Interviewer: The starting design is a nanobody against a bacterial methionine aminopeptidase.

The target sequence is MITFKSPSDLAHMRRAGVLVADVLRYLRGLIKPGVDTLSLDRFAEDLIVRGGGRPAFKGYKVPGIRRPFPGTICASINEEVVHGIPSADRILREGDILSVDVGVSVDGWYADAACTYPVGEISDLRRRLLEVTLGGLKAAMGVLREGATVGDVGSAVERVVKGAQMGLVRDYAGHGIGRRLHEAPQIPNYGRPGSGITLKSRMTICVEPMVMTGGEAVRSCDDGWTVVTADGSDAAHFEHTLLVTPDGCEVLTPWED

The nanobody sequence is QVQLQESGGGLVQSGGSLRLSCAASRNISEMFSMGWYRQAPGNQRELVASIYSEGIIEYVDSVKGRFTISRDIAENTVYLQMNSLNPEDTAVYYCKGSEFDGIHLKSYWGKGTQVTVSS

Predicted starting complex, target first:
């Protein structure tokens, strides 16, 4: 069931979104050469818990095979697309890029967002990757409104990424969000303008482009979680939780501020 | 990690019917969603129909009333019954499965099956 959020529902989601945004904003000041990703994870968890939230990713279990995800954040370095596991042995270096994804619940309502950060001075190609990936997210936000289709949103991302001659991760999609971390509808980062379901006011969705500097193939690592580019090229990831409005969208995870 | 195999495509005259099948290598009741996309030459791939694990079904407007998505959990198979076909339905049809892989919604694709509707 696609759900529409009441003002009371949105109050909870905004509180969760502020915590997500706070984590991402404060991590920006901590991300520098020499910092390990476990320290970032511990900081994020403390901020979330002290703010009255709960980490949404920690302890998540997939049926059948894998250990539960151990972190509060995903911390993915360079060629790691998603699901990088925080570790004391994973120390950031000058020139790295770090993708951080974090989900929070407050009173059973969820918010989810991600940013990719430069670690010190980064190469021109890495800087362009960050700009293109964020540009894809902004393009999707620019078309989002009541009456836009899921295809409108996805095609806006796809156009930016392919226009920059970069690889688009097609194996992962955005999603609805609310009382669960993942709800209908699916929000692919590609599509045909005008296709798919029509979005309506008071829906809440995540848009989360993932872009690669090289080919579009990915592979899973032996740790059971980390996904990397198959060719070792770099990847970036940006995400907002968004409320659909009559004439646009409202950012529920204002980490840019 | 999940393999999807489509079958049932082919050539059919306008007004006719076809039934597409998608066999999955995993238990489809545990998937977040299963669905069908299509792509005509020179066009982007577009959603046709999806069925979510809780039974919610969605269709693109152009196929409502003509196409029906269904699943058989015991056979690990998703179907697309296509009635009242017209030439604009000509495309390669792809099965898509989506599952939550811990933190993100991951999609898997079949190889596609050609549907051609002649006048």
């Amino acid at each position: 069931m696609i759900t529409f959020k009441s003002p009371s529902d949105l109050a909870h989601m905004r509180r969760a979104g502020v915590l997500v945004a706070d984590v991402l904003r404060y991590l920006r000041g901590l991300i520098k050469p020499g910092v390990d990703t476990l320290s970032l994870d511990r900081f994020a968890e403390d901020l979330i818990v002290r703010g009255g939230g709960r980490p949404a990713f920690k302890g998540y279990k997939v049926p059948g095979i894998r250990r539960p995800f151990p972190g509060t954040i995903c911390a993915s370095i360079n060629e790691e697309v998603v699901h990088g596991i925080p570790s004391a042995d994973r120390i950031l270096r000058e020139g790295d890029i770090l993708s951080v994804d974090v989900g929070v619940s407050v009173d059973g309502w969820y918010a989810d967002a991600a940013c990719t950060y430069p670690v010190g001075e980064i190469s021109d190609l890495r800087r362009r990757l960050l700009e293109v990936t964020l540009g894809g997210l902004k393009a999707a936000m620019g078309v989002l409104r009541e009456g836009a289709t899921v295809g409108d949103v996805g095609s806006a991302v796809e156009r930016v990424v392919k226009g920059a001659q970069m690889g688009l991760v097609r194996d992962y999609a955005g999603h609805g969000i609310g009382r669960r971390l993942h709800e209908a509808p699916q929000i692919p980062n590609y599509g045909r303008p005008g296709s798919g379901i029509t979005l309506k006011s008071r829906m809440t969705i995540c848009v989360e482009p993932m872009v690669m500097t090289g080919g579009e193939a990915v592979r899973s690592c032996d740790d059971g979680w980390t996904v990397v580019t198959a060719d070792g090229s770099d990847a970036a990831h940006f995400e907002h939780t968004l409320l659909v409005t009559p004439d646009g969208c409202e950012v529920l995870t204002p980490w840019e501020d | 990690q999940v393999q999807l195999q489509e079958s049932g495509g082919g050539l059919v005259q306008s007004g006719g019917s076809l039934r597409l099948s998608c066999a999955a290598s995993r238990n489809i009741s545990e998937m977040f969603s299963m669905g069908w996309y299509r792509q005509a030459p020179g066009n982007q791939r577009e959603l046709v129909a999806s069925i979510y694990s809780e039974g919610i079904i969605e269709y693109v407007d152009s196929v409502k009333g003509r196409f029906t998505i269904s699943r058989d959990i015991a056979e690990n198979t998703v179907y697309l019954q296509m009635n009242s076909l017209n030439p604009e339905d000509t495309a390669v049809y792809y099965c898509k499965g989506s599952e939550f892989d811990g933190i993100h919604l991951k999609s898997y694709w079949g190889k596609g099956t050609q549907v051609t509707v002649s006048s």

How does it sit?

Designer: Numbering sequentially along each chain, CDR3 reaches into a pocket. Its Ile103 lies against target Phe57, Phe69, Cys74 and His83, and its His104 hydrogen-bonds to target His83, Asp101 and Glu208. CDR1, CDR2 and the framework touch the surrounding surface. All structures and binding effects here come from computation, not measurement.

Interviewer: What does G102D do in CDR3?

Designer: Gly102 only grazes target Tyr60, Val62 and Trp225. The design is far inferior by the score. It has no reliable predicted placement, so I can only infer that a charged side chain fits poorly there.

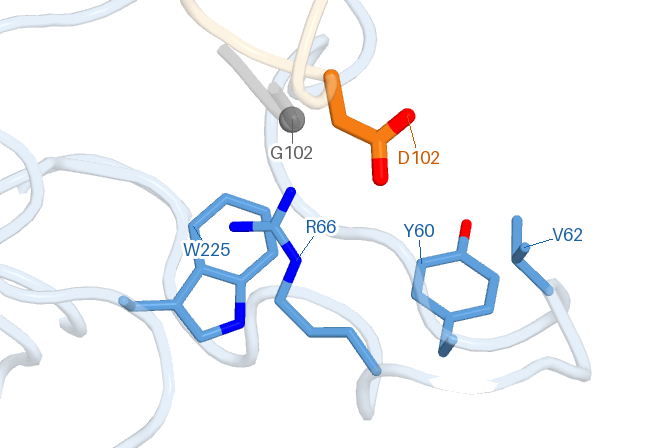
G102D near target Tyr60, Val62, Arg66 and Trp225, with the old side chain gray, the new one orange and target residues blue. In every panel, a dashed line is a polar contact in that particular model; the text counts only contacts that most of the models share.

Interviewer: And D101F next door?

Designer: The binder's Asp101 hydrogen-bonds to target Tyr172 and, through its backbone, to Arg66. By the score, this design is far inferior to the start. Its placement is also uncertain, though losing a polar anchor may matter.

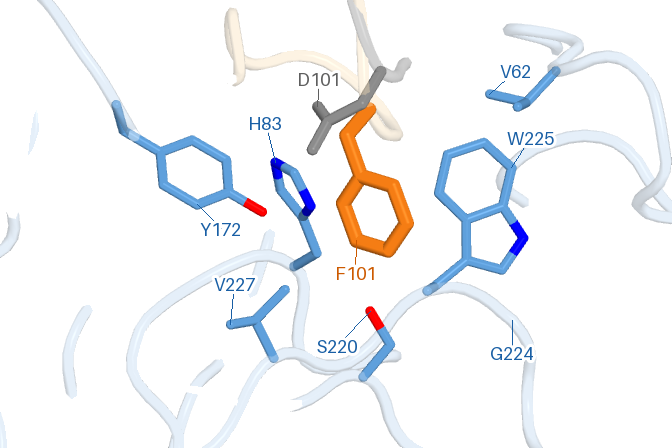
D101F with target Val62, His83, Tyr172 and Trp225.

Interviewer: What about F100D and D101F together?

Designer: Phe100 rests on target Tyr60 and His182, and the binder's Asp101 has the bonds just described. The pair is superior by the score and becomes the best design so far. Asp100 hydrogen-bonds to Tyr60 and His182, while Phe101 settles against target Val62, Ile65 and His83. Since D101F alone does poorly, the ring apparently needs the neighboring edit, perhaps because the loop keeps an acid.

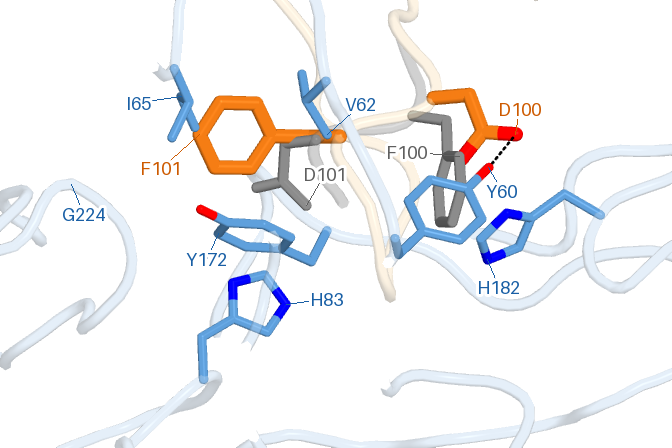
F100D and D101F with target Tyr60, Val62, Ile65, His83 and His182.

Interviewer: From that design, what does R26G do?

Designer: Arg26, in CDR1, just brushes target Pro63. The score is essentially unchanged, and Arg26 stays. Glycine makes no lasting contact, suggesting this position contributes little.

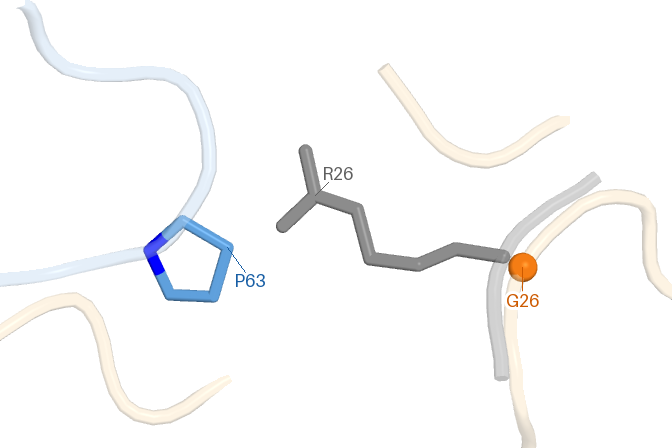
R26G beside target Pro63.

Interviewer: How about I56K in CDR2?

Designer: Ile56 leans on target Met1 and Ile2. The result is far inferior by the score. Lysine keeps only Met1, and the binder's Tyr52 loses its hold on target Pro185 and Gln186. A charge probably suits this greasy spot poorly.

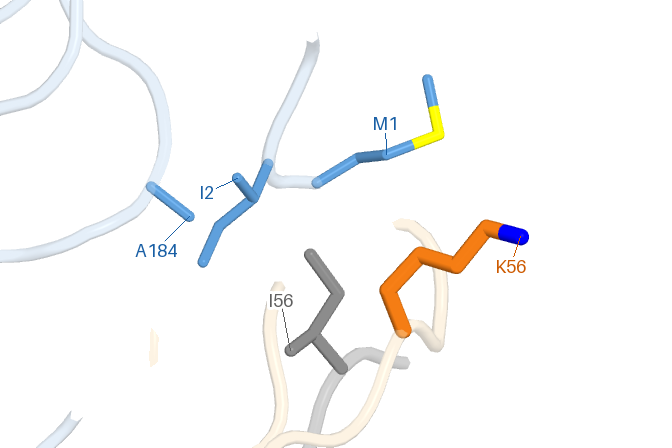
I56K with target Met1, Ile2 and Ala184.

Interviewer: And the opposite charge, I56D?

Designer: It replaces the same contacts with Met1 and Ile2. This design is inferior by the score, so Ile56 stays. Aspartate touches Met1 and hydrogen-bonds to its backbone but loses Ile2. Hydrophobic contact seems worth more than that bond.

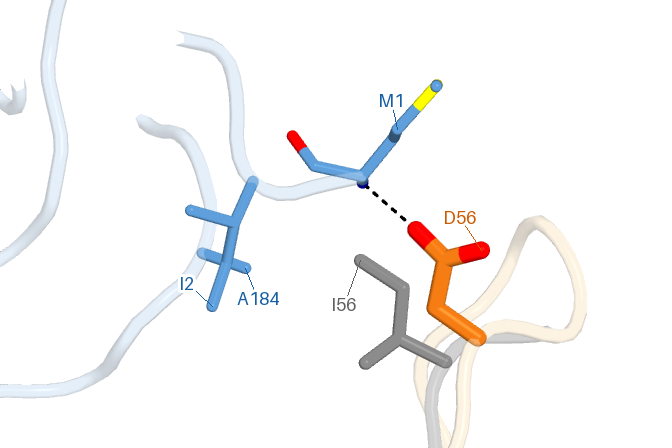
I56D with target Met1, Ile2 and Ala184.

Interviewer: Back in CDR3, what comes of D100L?

Designer: Asp100 hydrogen-bonds to target Tyr60 and His182. The score puts this design far below the best design so far. Leucine still touches His182 but cannot form those bonds, and binder Phe101 slips off Val62 and Ile65. The acid may help position its neighbor.

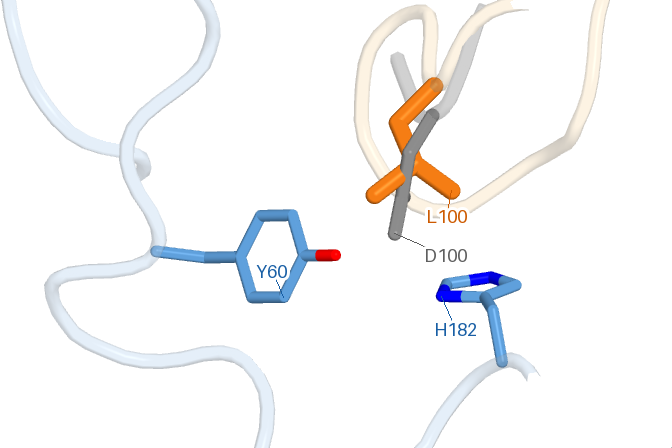
D100L with target Tyr60 and His182.

Interviewer: What about F101Y?

Designer: Phe101 nestles against target Val62, Ile65 and His83. The two designs are about level by the score, and phenylalanine stays. Tyrosine keeps only Val62, so the hydroxyl seems tolerated without adding anything.

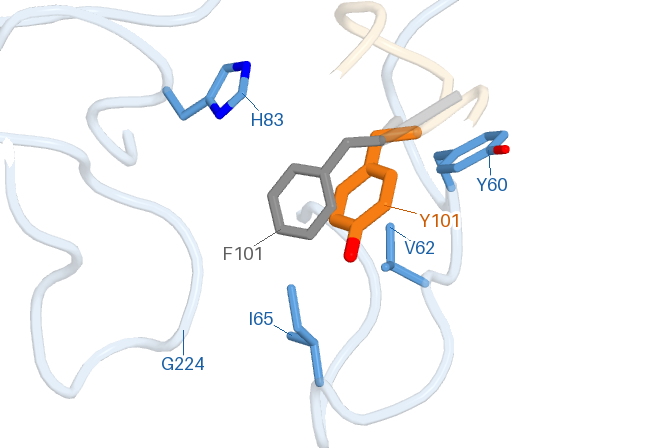
F101Y with target Tyr60, Val62, Ile65 and His83.

Interviewer: And I103P, inside the pocket?

Designer: Ile103 touches target Phe57, Phe69, Cys74 and His83, and its backbone bonds to His182. Proline proves superior by the score, giving a new best design so far. It keeps all of these except Phe69. Binder Leu105 regains a backbone bond to target Ala173, although Asp100 loses its bond to Tyr60. The rigid ring may hold the loop in a suitable shape.

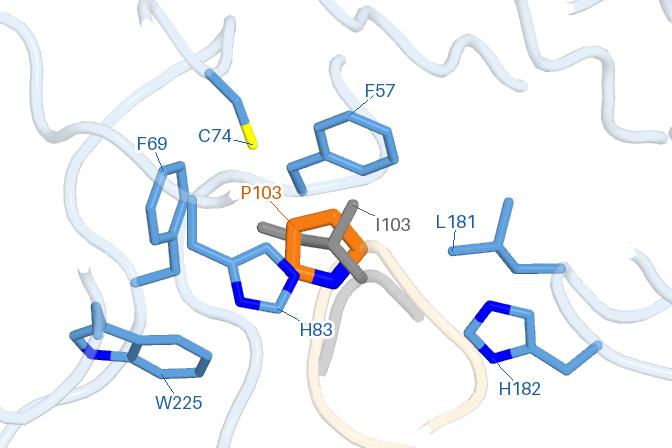
I103P with target Phe57, Phe69, Cys74, His83 and His182.

Interviewer: With proline in place, what does L105I do?

Designer: Leu105 touches target Gln186 and pairs backbones with Ala173. The score shows no real difference, so leucine remains. Isoleucine trades those contacts for one with His182, apparently an even exchange.

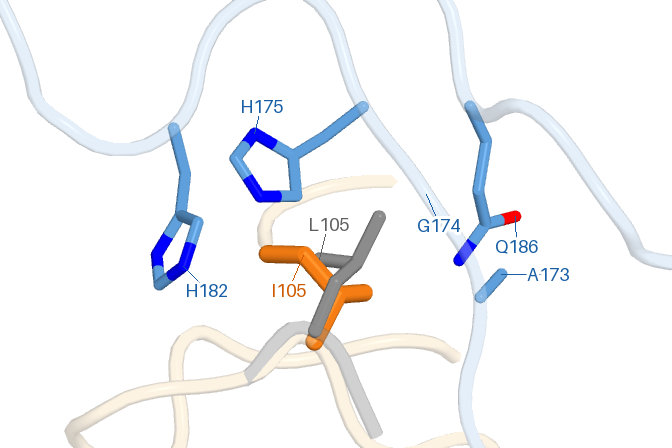
L105I with target Ala173, His182 and Gln186.

Interviewer: How does P103K fare?

Designer: Pro103 sits against target Phe57, Cys74 and His83. By the score, lysine is far inferior. It forms salt bridges with target Asp101, Asp112 and Glu239, but leaves Cys74 and no longer rests against His83. Stripping water from buried charges may cost more than the bridges return, and proline's rigidity is gone.

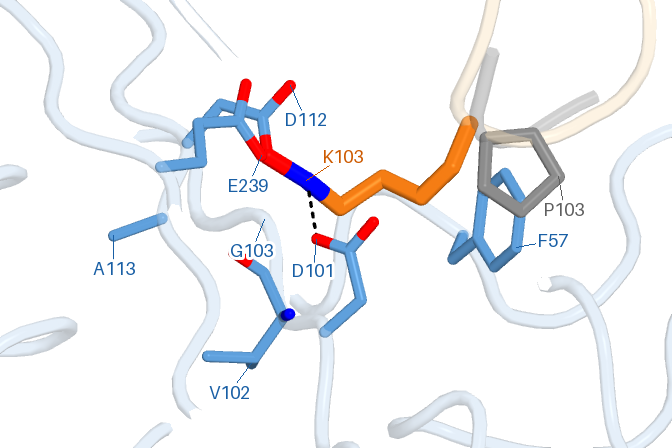
P103K with target Phe57, Asp101, Asp112 and Glu239.

Interviewer: What about S53R with D100E?

Designer: Ser53, in CDR2, has no persistent contact, and Asp100 touches and hydrogen-bonds to target His182. Together the edits are superior by the score, and both carry forward. Glu100 keeps those contacts, and the backbone of binder Gly102 gains a bond to His182. Arg53 lands near target Arg180, a like charge. The contacts don't clearly explain the gain, and neither edit can take the credit alone.

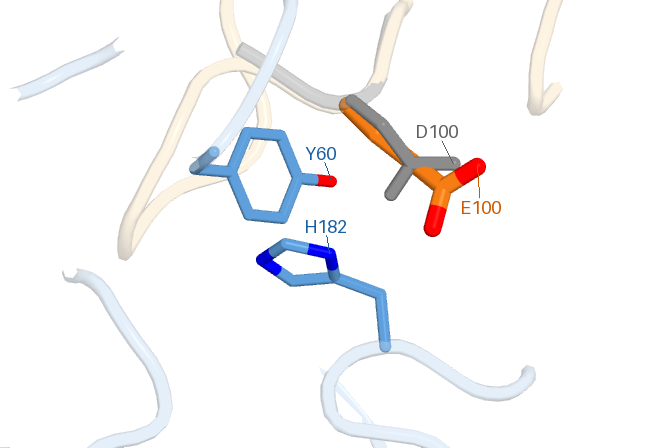
D100E with target Tyr60 and His182.

Interviewer: Then I56E with P103H?

Designer: Ile56 rests on target Met1 and Ile2, while Pro103 lies against Phe57, Cys74 and His83. The combination comes out inferior by the score and is dropped. Glu56 swaps its hydrophobic contacts for a bond to Ile2's backbone. His103 hydrogen-bonds to target Asp101 and Asp112 but leaves Cys74. Both echo earlier polar replacements, so either could be responsible.

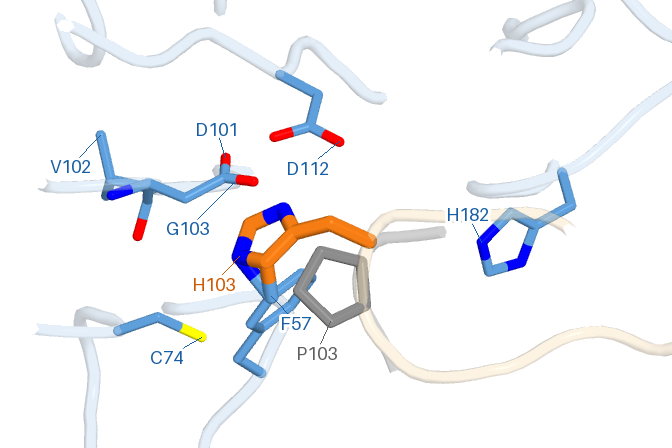
P103H with target Phe57, Cys74, Asp101 and Asp112.

Interviewer: What does E58Y do in CDR2?

Designer: Glu58 touches target Ile197 and hydrogen-bonds to its backbone. Tyrosine gives a design superior by the score, now the best design so far. It covers target Gly196 and Ile197 and bonds to Gly196's backbone, while binder Arg53 gains a bond to the backbone of target His182. The ring probably offers this loop more surface while still supplying a hydrogen bond.

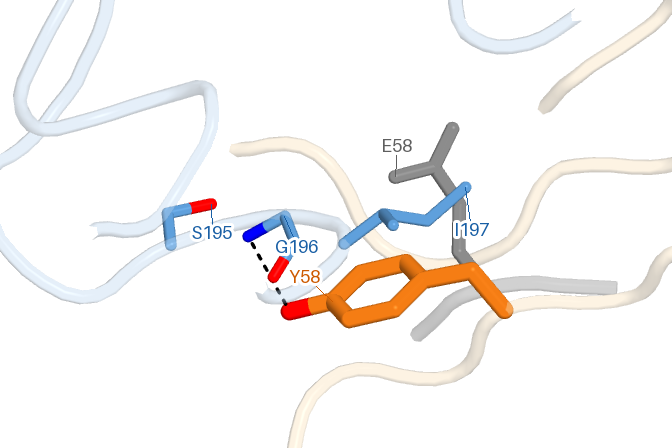
E58Y with target Ser195, Gly196 and Ile197.

Interviewer: And G102D on this background?

Designer: Gly102 lightly touches target Tyr60, Val62, Leu181, His182 and Trp225. The design is far inferior by the score, and glycine stays. Aspartate meets Tyr60 and hydrogen-bonds to His182, yet that doesn't compensate. The loop may need glycine's small size or backbone freedom.

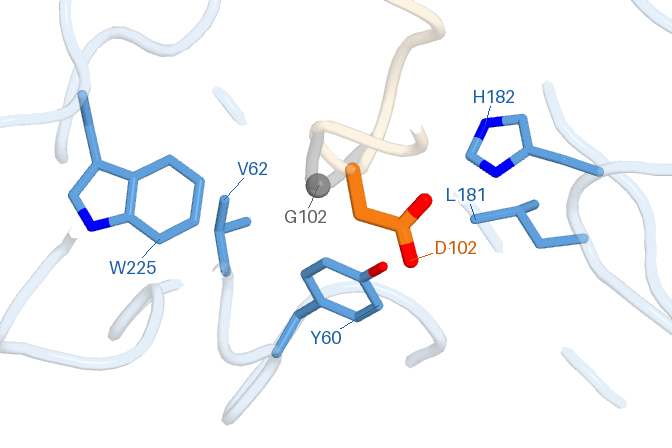
G102D with target Tyr60, Val62, Leu181, His182 and Trp225.

Interviewer: Which design is best overall?

Designer: The one carrying S53R, E58Y, F100E, D101F and I103P. It is far superior to the start by the score, with a confidently predicted interface.

Its sequence is QVQLQESGGGLVQSGGSLRLSCAASRNISEMFSMGWYRQAPGNQRELVASIYREGIIYYVDSVKGRFTISRDIAENTVYLQMNSLNPEDTAVYYCKGSEEFGPHLKSYWGKGTQVTVSS

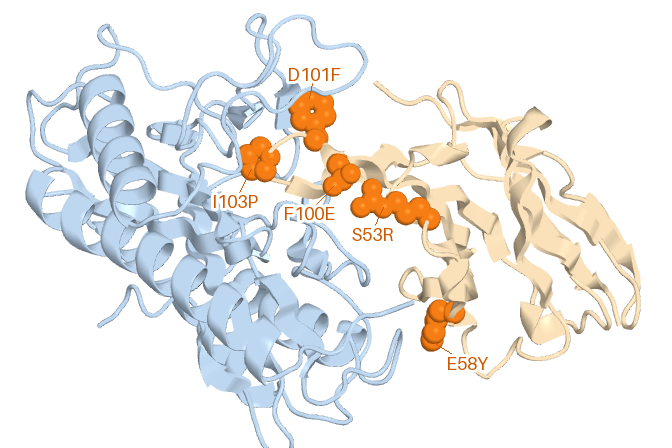
The final complex, with the target pale blue, the binder pale orange and side chains that differ from the start as orange spheres.

Interviewer: So what does this target want from a binder?

Designer: The predictions favor a CDR3 with an acid at 100 for target His182, an aromatic at 101 alongside it, glycine at 102 and a compact, nonpolar proline at 103. Binder His104, never varied, bonds within the pocket, and 105 accepts leucine or isoleucine. In CDR2 they favor hydrophobic Ile56 against target Met1 and Ile2, and Tyr58 over target Gly196 and Ile197, with binder Tyr52 holding target Gln186. They disfavor charge at binder position 56, aspartate at 102, lysine at 103, and a hydrophobic residue at 100 when 101 is phenylalanine. New salt bridges or hydrogen bonds alone do not ensure stronger predicted binding.